Biochemist: Let's work through a designed minibinder against a YbhB/YbcL family Raf kinase inhibitor-like protein from Thermoplasmata. The sequence we have may be just one domain of it.

Target sequence: MILECPILEEGNRLPVKYTCKGEGISPPLRIKNVPEDTESLVVVMLDPDAPLKTFIHWLLYDIPPDVDYIEENERRYKQGRNSLFRIGYFPPCPPWGEHRYVFTVYAIDKELNLKEGATFRRIKKHMKDHIIQSAELVTLFKK

Starting binder sequence: EEEEREERRLEKFAERLILRMLRLLARMQRLRRRRRRRGGRRRREKREALEEFDEIQESYQEILSEMDAEDQEEFEETYKDFVRVFRRRMRQ

Modelled complex:
């Protein structure tokens, strides 16, 4: 399984459009080679360089397994609570330095069937022992 | 309808509180990098940081009791990390 972002700039830099310095909308993603036994997909975007613990910027879940393209400003799938306890995408806005913004897609063997607004802790709990495969994409942004 | 309104209220309160935590930590990091500050100004800045920390703690206790168990767990982890980083930056 492969996770790509077709709009990345040189050096895997996230364009300003998808950050607090621009429109602040979610970027598009392409997902390739999803395992055949997959029942749903989960997408997570996190900042491991945040001053607290890992900051969760974006959670999508119960994505159909045949989806191979996540649109810019995606609204079609269930979204979880980010680390500000808001449903949806929180754009990169590092207060200092260059941070990594890591996207992960999980192919899992069930649907989570959680209502919209689940936390990452709850999503992880329901994914436990159901992950078939995962893929990462590391991006960078400096304000 | 009433439940949705209350959930949105808690959501906004939690967001504002987390933003206060992050802003306080960023301010402390910025002040720490400016090591040539006079002692009196540094002492005042540390006192002001402690006052904000105390206000954040009060707000944290208030909202925590209104959250469900899973949200409490997540928010408690966030708060524990905030306290750890805050105390580290107070020591320099």
């Amino acid at each position: 399984m492969i996770l790509e972002c077709p709009i990345l700039e040189e050096g895997n830099r996230l364009p300003v459009k998808y950050t607090c310095k621009g429109e602040g909308i979610s970027p598009p993603l392409r997902i390739k080679n999803v395992p055949e036994d997959t029942e749903s997909l989960v997408v997570v975007m996190l900042d491991p360089d945040a001053p607290l613990k890992t900051f969760i910027h974006w959670l999508l879940y119960d994505i159909p397994p045949d989806v191979d393209y996540i649109e810019e400003n995606e609204r079609r799938y269930k979204q979880g609570r980010n680390s500000l306890f808001r449903i949806g995408y929180f754009p990169p806005c590092p207060p200092w330095g260059e941070h990594r913004y890591v996207f992960t897609v999980y192919a899992i063997d069930k649907e989570l069937n959680l209502k919209e607004g689940a936390t990452f802790r709850r999503i992880k709990k329901h994914m436990k022992d159901h992950i078939i495969q995962s893929a990462e994409l590391v991006t960078l942004f400096k304000k | 309808e009433e439940e949705e309104r209350e959930e949105r209220r808690l959501e906004k309160f939690a967001e504002r509180l987390i933003l206060r935590m992050l802003r306080l930590l960023a301010r402390m990091q910025r002040l720490r990098r400016r090591r040539r500050r006079r002692g009196g100004r540094r002492r005042r800045e540390k006192r002001e940081a402690l006052e904000e920390f105390d206000e954040i703690q009060e707000s944290y206790q208030e909202i925590l009791s209104e959250m469900d168990a899973e949200d409490q767990e997540e928010f408690e982890e966030t708060y524990k990390d905030f306290v750890r980083v805050f105390r580290r930056r107070m020591r320099q």

How does the starting design sit on the target?

Structural biologist: It lays two helices, the first and the third, across a surface built mostly from target loops. On the first helix, Glu7 and Glu11 pair with the target's Arg81, and Glu15 pairs with Arg86. Further along, Ala14 and Ile18 rest against Phe85, Leu19 against Leu84, and Leu22 and Leu25 against Leu52. On the third helix, Glu70 pairs with Arg122, Glu74 and Glu77 with Arg121, and Glu77 also with Lys53, while Phe75 lies on Phe85. So the target offers greasy loop residues ringed by positive charge. Both the structures and the shifts in binding we discuss are computed, not measured, and whether any of these designs really binds is unknown.

Biochemist: Start with E11R, on the first helix. Glu11 forms a salt bridge with the target's Arg81, and this change reverses its charge. What happens?

Structural biologist: It is predicted to boost binding, so Arg11 is carried forward. The new side chain sits near Arg81 despite the like charge, and lies against both Arg81 and Phe85. The binder's Glu70 now pairs with Arg81 as well as Arg122, and reaches Thr119. A plausible reading is that Glu70 takes over the charge pairing while the long Arg11 adds contact with Phe85.

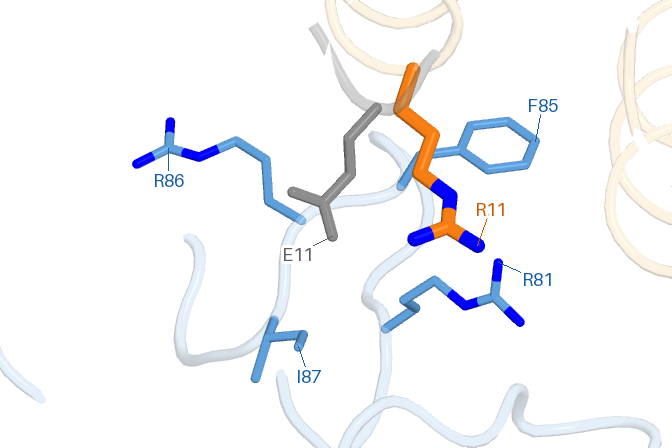
Close-up of E11R, with the old side chain gray, the new one orange, and the target's Arg81, Phe85, Arg86 and Ile87 blue. In every panel, a dashed line is a polar contact in that particular model; the text follows the consensus of the predictions, so the two can differ.

Biochemist: The next design combines R11W, E74I, F75H and F82M. Arg11 lies on Arg81 and Phe85. Glu74 pairs with Arg121 and touches Phe85 and Thr119, Phe75 covers Phe85, and Phe82 only grazes Leu52.

Structural biologist: It ranks far worse, and the best design so far stays as it is. The model no longer finds a placement it can trust, so there are no new contacts to interpret. Replacing Glu74 with isoleucine does remove a negative charge that faces Arg121, which may hurt, but the four changes can't be separated.

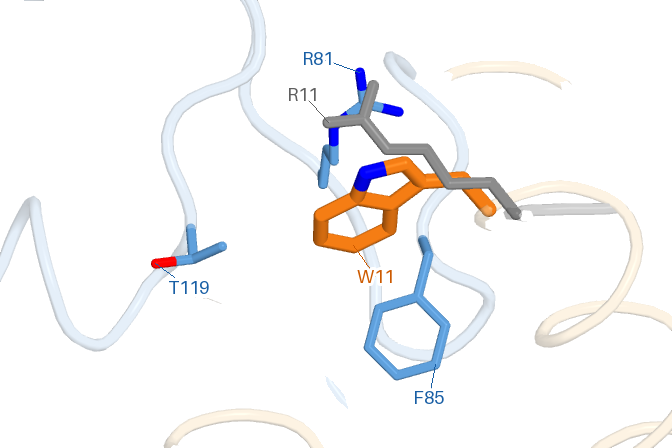
Close-up of R11W, with the target's Arg81, Phe85 and Thr119.

Biochemist: Now a set confined to the first helix: R11N, A14G, E15R and I18L. Ala14 rests on Phe85, Ile18 on Leu84 and Phe85, and Glu15 pairs with Arg86 while lying over Leu84.

Structural biologist: This one is also predicted to diminish binding by a large margin, and none of it is kept. Again the binder has no reliable position on the target. E15R would put a positive charge where Glu15 meets Arg86, and glycine at 14 tends to loosen a helix. Either could contribute, and nothing here tells us which.

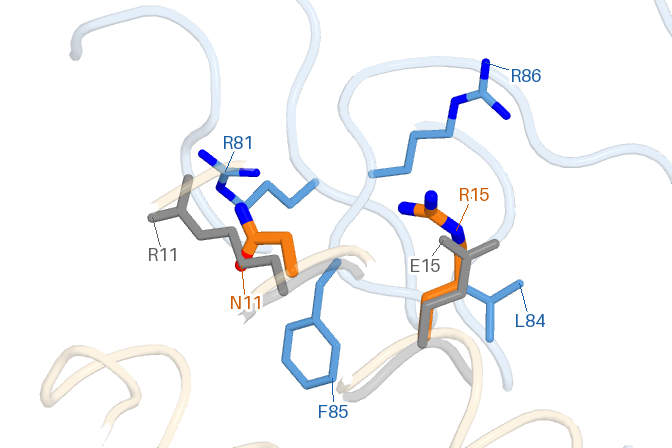
Close-up of R11N and E15R, with the target's Arg81, Leu84, Phe85 and Arg86.

Biochemist: What about L25E, E74S and R89M together? Leu25 sits on Leu52, Glu74 has its pairing with Arg121 and its contacts with Phe85 and Thr119, and Arg89 has no lasting contact with the target.

Structural biologist: The design ranks far worse, so the best one stands. No dependable pose comes out of the prediction. Two of the losses are easy to name: a greasy side chain over Leu52 becomes charged, and the acid facing Arg121 becomes a small neutral serine. How much each matters is left open.

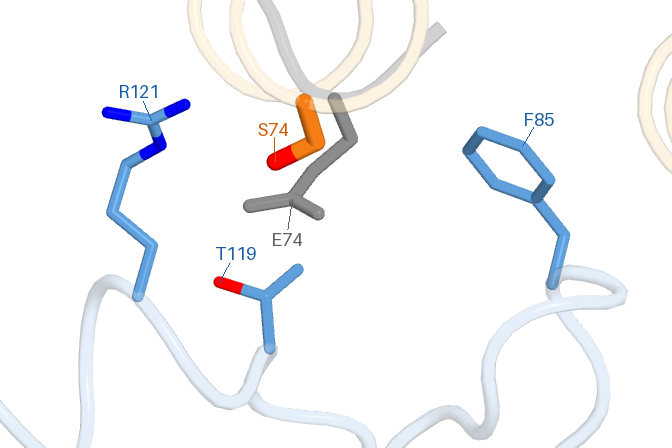
Close-up of E74S, laid onto the earlier design's pose, with the target's Phe85, Thr119 and Arg121.

Biochemist: Next, L22I, Q29H, E73R and T78N. Leu22 packs against Leu52, Gln29 touches nothing steadily, Glu73 lies along Arg121, and Thr78 just brushes Leu52.

Structural biologist: Together they rank better, and all four are carried forward. Ile22 now reaches Pro51, Leu52 and Pro95, His29 lies against Trp96, and Asn78 contacts Lys53. Arg73 still lies along Arg121 despite the like charge. Nearby, Met21 gains Leu52 and Ala26 gains Trp96. The likely benefit is broader contact with the loops around Leu52 and Trp96, though no single change can claim it.

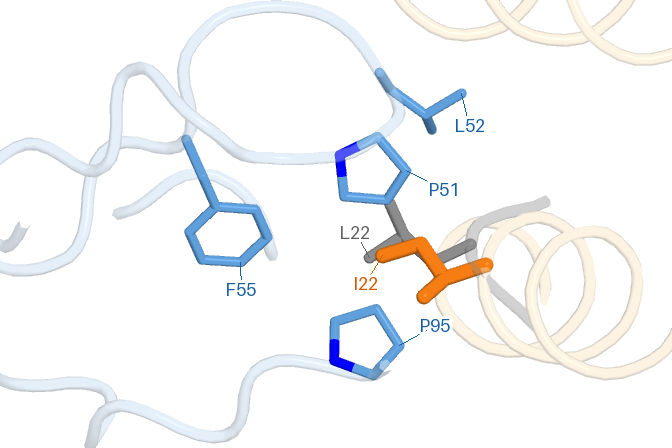
Close-up of L22I, with the target's Pro51, Leu52, Phe55 and Pro95.

Biochemist: Then E15A, R41E and D81V. Glu15 covers Leu84 and pairs with Arg86. Arg41, on the second helix, is clear of the target. Asp81, on the third helix, touches Leu52 and Lys53, and its side chain hydrogen-bonds to the backbone of Lys53.

Structural biologist: This combination is predicted to boost binding strongly, and it becomes the best design so far. Ala15 keeps Leu84 but gives up Arg86. Val81 stays on Leu52, where Phe82 now packs too, and Glu41 remains away from the interface. Swapping a charged side chain for a greasy one beside Leu52 probably helps, but the three changes arrive together, so that is only an inference.

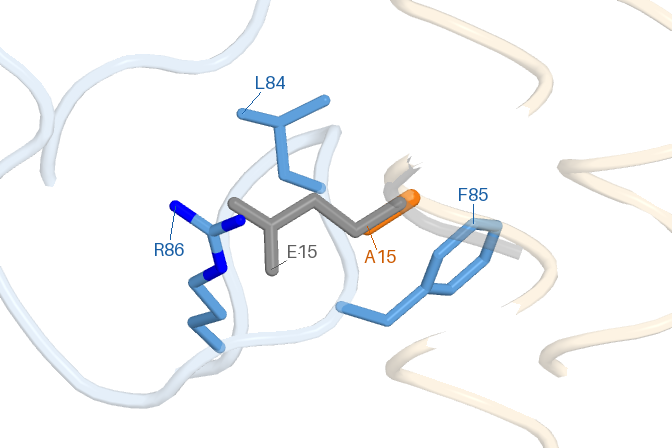
Close-up of E15A, with the target's Leu84, Phe85 and Arg86.

Biochemist: A single change now: R9A, on the first helix. Arg9 has no steady contact with the target.

Structural biologist: Predicted binding is essentially unchanged, so Arg9 stays. Alanine doesn't touch the target either, which fits a position outside the interface.

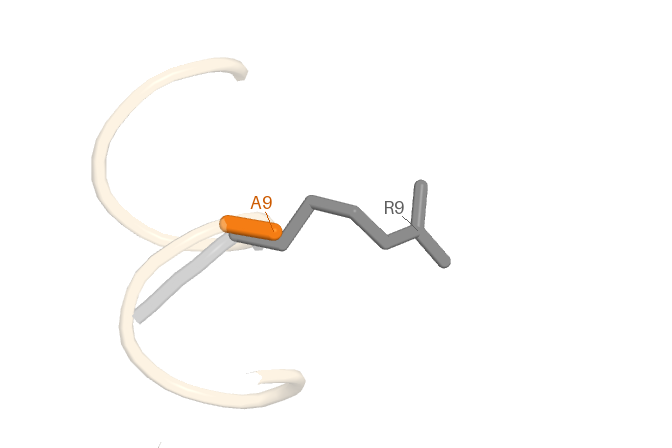
Close-up of R9A, with no target residue close enough to be drawn.

Biochemist: And D54N, on the second helix? Asp54 is also out of reach of the target.

Structural biologist: It ranks level with the best design so far, which is kept. Asn54 makes no contact, so losing the charge there appears to matter little.

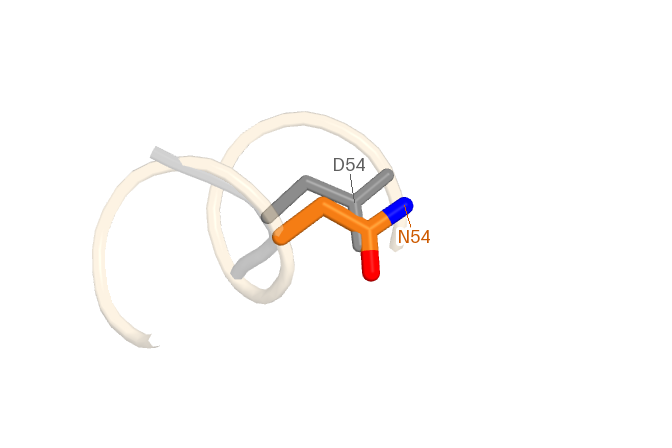
Close-up of D54N, with no target residue close enough to be drawn.

Biochemist: F82Y adds a single hydroxyl to a ring that packs on Leu52.

Structural biologist: It ranks far worse, and Phe82 stays. The confident placement disappears. Since this is the only change, the effect belongs to position 82. The likely problem is a polar group added where the ring meets a greasy leucine, though with no trustworthy pose the contacts can't confirm it.

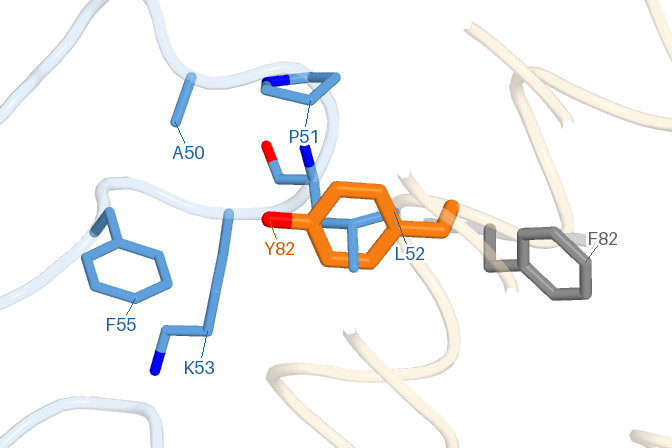
Close-up of F82Y, laid onto the earlier design's pose, with the target's Ala50, Pro51, Leu52, Lys53 and Phe55.

Biochemist: Now A14D, L25E, A26S and N78P. Ala14 rests on Phe85, Leu25 and Ala26 both sit on Trp96, and Asn78 touches Leu52 and Lys53.

Structural biologist: Predicted binding drops sharply, and the best design so far is unchanged. The model can't place this binder with confidence. Proline is a poor fit within a helix, and two of the other changes put acids against aromatic residues. Any of these could be responsible.

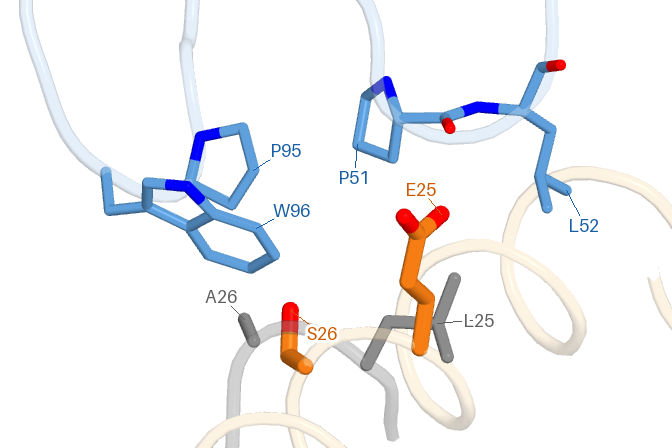
Close-up of L25E and A26S, with the target's Pro51, Leu52, Pro95 and Trp96.

Biochemist: A milder set: A26I, E70D, R73Q and V81I. Ala26 packs on Trp96 and Val81 on Leu52. Arg73 lies along Arg121. Glu70 pairs with Arg81 and Arg122, and hydrogen-bonds to Thr119.

Structural biologist: It ranks worse, so these are dropped. Ile26 adds Pro95, Ile81 adds Lys53, and Gln73 hydrogen-bonds to Arg121. But Asp70 keeps only Arg122 as a charge partner, with the binder's Asp68 picking up Arg81, and Leu25 and Arg89 come away from Trp96. The shorter acid at 70 may reach less well, but the blame can't be assigned.

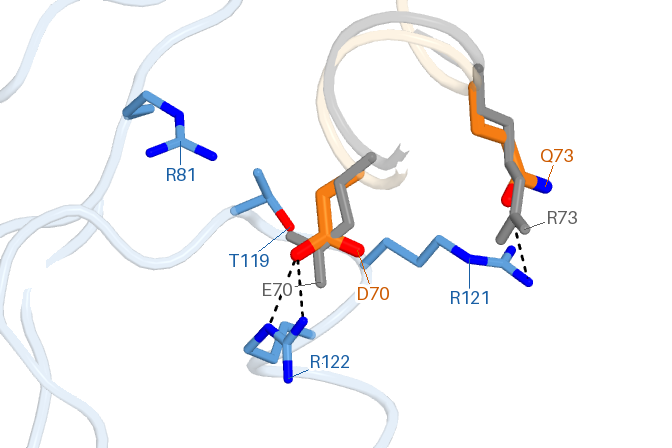
Close-up of E70D and R73Q, with the target's Arg81, Thr119, Arg121 and Arg122.

Biochemist: Y79F takes a hydroxyl off a third-helix tyrosine that doesn't touch the target.

Structural biologist: There is no real difference in rank, and Tyr79 is retained. Phe79 makes no contact either. Arg89 loses its contact with Trp96, seemingly at little cost.

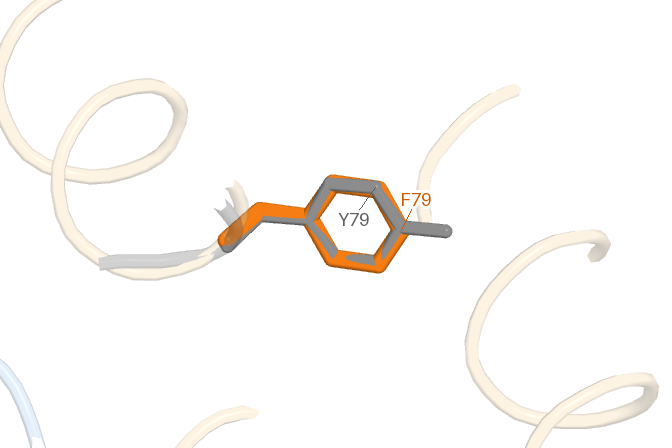
Close-up of Y79F, with no target residue close enough to be drawn.

Biochemist: Consider A15V, A26Q, E70Q and F75I. Ala15 sits on Leu84, Ala26 on Trp96 and Phe75 on Phe85, and Glu70 has its two salt bridges and its hydrogen bond to Thr119.

Structural biologist: This is predicted to diminish binding greatly, and nothing is carried over. Val15 keeps Leu84, and Gln26 even gains a hydrogen bond to the backbone of Pro95. Yet Gln70 holds only Thr119, and Ile75 no longer touches the target. Losing the charge at 70 likely weakens the grip on the two arginines, but four changes are mixed here.

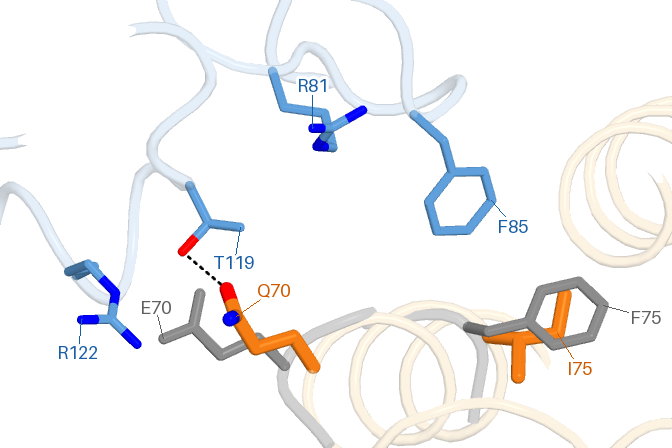
Close-up of E70Q and F75I, with the target's Arg81, Phe85, Thr119 and Arg122.

Biochemist: Then D68I, E74D, F75L and E76K. Asp68, in a loop, barely meets Arg81, and Glu76 meets nothing. Glu74 pairs with Lys53 and lies on Phe85, which Phe75 also covers.

Structural biologist: The result is a near tie, so the best design so far remains. Asp74 keeps Lys53 and also pairs with Arg121. Leu75 only skims Phe85, and Ile68 and Lys76 are free of the target. Glu70 and Asp71 lose their pairing with Arg81, while Ile18 gains Phe85. Keeping an acid at 74 may offset some of the losses.

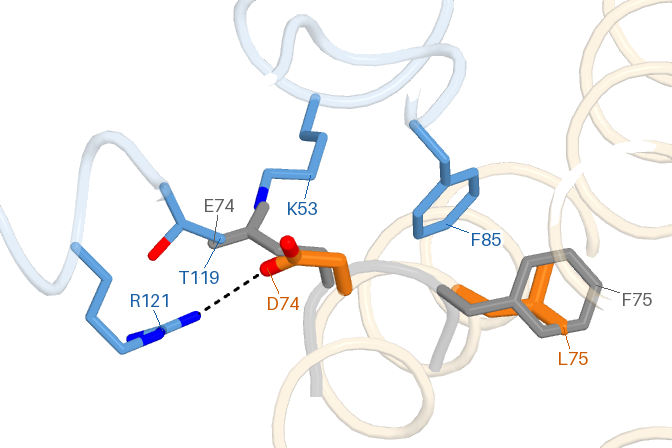
Close-up of E74D and F75L, with the target's Lys53, Phe85, Thr119 and Arg121.

Biochemist: L31T, near the far end of the first helix, replaces a leucine with no target contact.

Structural biologist: Predicted binding holds steady, and Leu31 stays. Thr31 is equally remote. Arg89 again leaves Trp96 without a visible penalty.

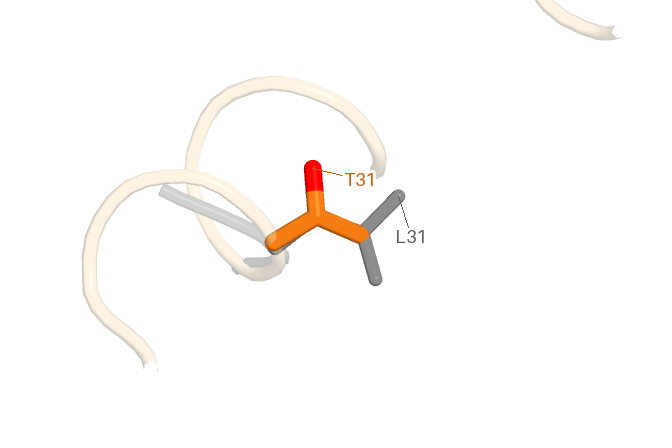
Close-up of L31T, with no target residue close enough to be drawn.

Biochemist: Four charged residues become neutral in R11Q, D71N, R73Q and E74Q. Arg11 lies on Arg81 and Phe85, Asp71 pairs with Arg81 and touches Phe85, Arg73 lies along Arg121, and Glu74 pairs with Lys53 and covers Phe85.

Structural biologist: The design ranks worse and is set aside. Gln11 and Asn71 keep Phe85, and Gln73 hydrogen-bonds to Arg121, but Gln74 has only glancing contacts. The salt bridges from 71 and 74 are gone, and Glu70 and Glu77 each lose one too. Fewer acids facing a basic surface is the likeliest explanation for the set as a whole.

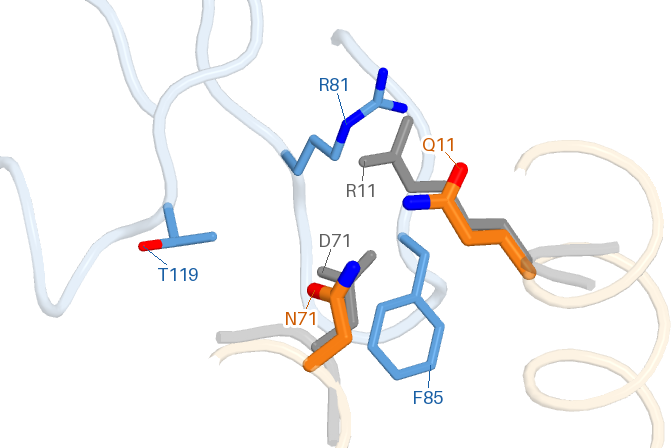
Close-up of R11Q and D71N, with the target's Arg81, Phe85 and Thr119.

Biochemist: How about M21E, D71Q and E77Q? Met21 packs on Leu52, Asp71 has Arg81 and Phe85, and Glu77 pairs with both Lys53 and Arg121.

Structural biologist: It ranks far worse, and the best design so far holds. Glu21 hardly meets Leu52, Gln71 touches nothing, and Gln77 keeps a hydrogen bond to Lys53 but loses Arg121. The set puts a charge beside a greasy residue and removes acids near basic ones. Both probably hurt, in unknown proportion.

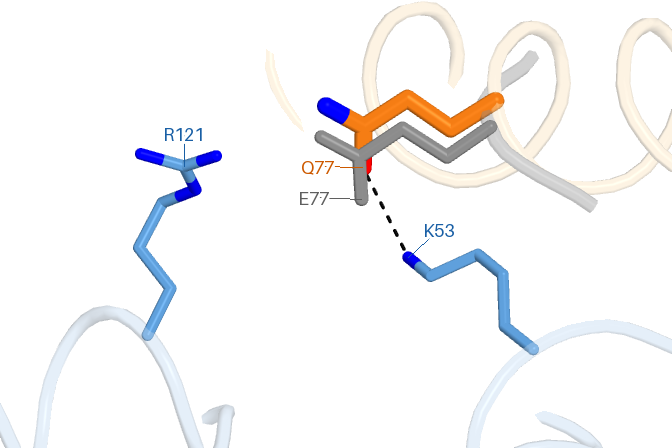
Close-up of E77Q, with the target's Lys53 and Arg121.

Biochemist: And E66L, on the second helix, where Glu66 makes no target contact?

Structural biologist: It makes no appreciable difference to predicted binding, so Glu66 stays. Leu66 doesn't reach the target either.

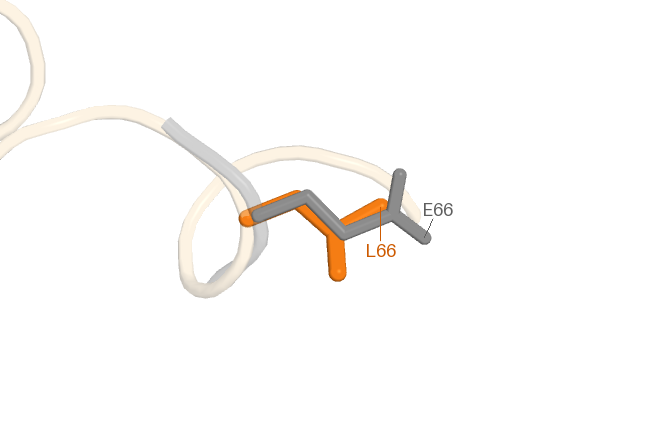
Close-up of E66L, with no target residue close enough to be drawn.

Biochemist: So which design comes out on top overall?

Structural biologist: The one carrying E11R, then L22I, Q29H, E73R and T78N, then E15A, R41E and D81V. It ranks far better than the starting design, and its modelled interface is confident.

Final binder sequence: EEEEREERRLRKFAARLILRMIRLLARMHRLRRRRRRRGGERRREKREALEEFDEIQESYQEILSEMDAEDQREFEENYKVFVRVFRRRMRQ

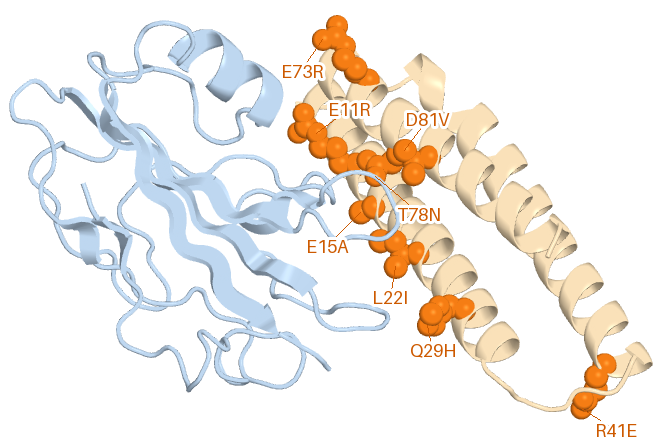
The whole final complex, with the target pale blue, the binder pale orange, and the side chains that differ from the start shown as orange spheres.

Biochemist: What does this target want from a binder, then?

Structural biologist: The predictions favor a greasy strip flanked by acids. Around the target's Leu52, they favor Met21, Ile22, Val81 and Phe82. The clearest evidence is at 82, where tyrosine alone is enough to spoil the prediction. Leu25, Ala26 and His29 line Trp96, while Ala14, Ala15, Ile18 and Leu19 cover Leu84 and Phe85. Phe75 also covers Phe85, though leucine there is tolerated in one mixed set.

Biochemist: And the charges?

Structural biologist: Keep acids at 70, 71, 74 and 77, facing Arg81, Arg121, Arg122 and Lys53. Neutral replacements at these positions appear only in sets that rank worse, though never alone, and aspartate at 74 is tolerated in company. Arginine at 11 is favored on its own evidence, even beside Arg81. Arginine at 73 arrives in a winning set, and glutamine there appears only in losing ones.

Biochemist: What should a designer avoid?

Structural biologist: Avoid polar or charged groups against Leu52 or Trp96, and avoid stripping acids from the third helix. Be wary of proline at 78, although its effect is never isolated. Positions 9, 31, 54, 66 and 79 look permissive to the single changes tried, so they are poor places to seek stronger predicted binding.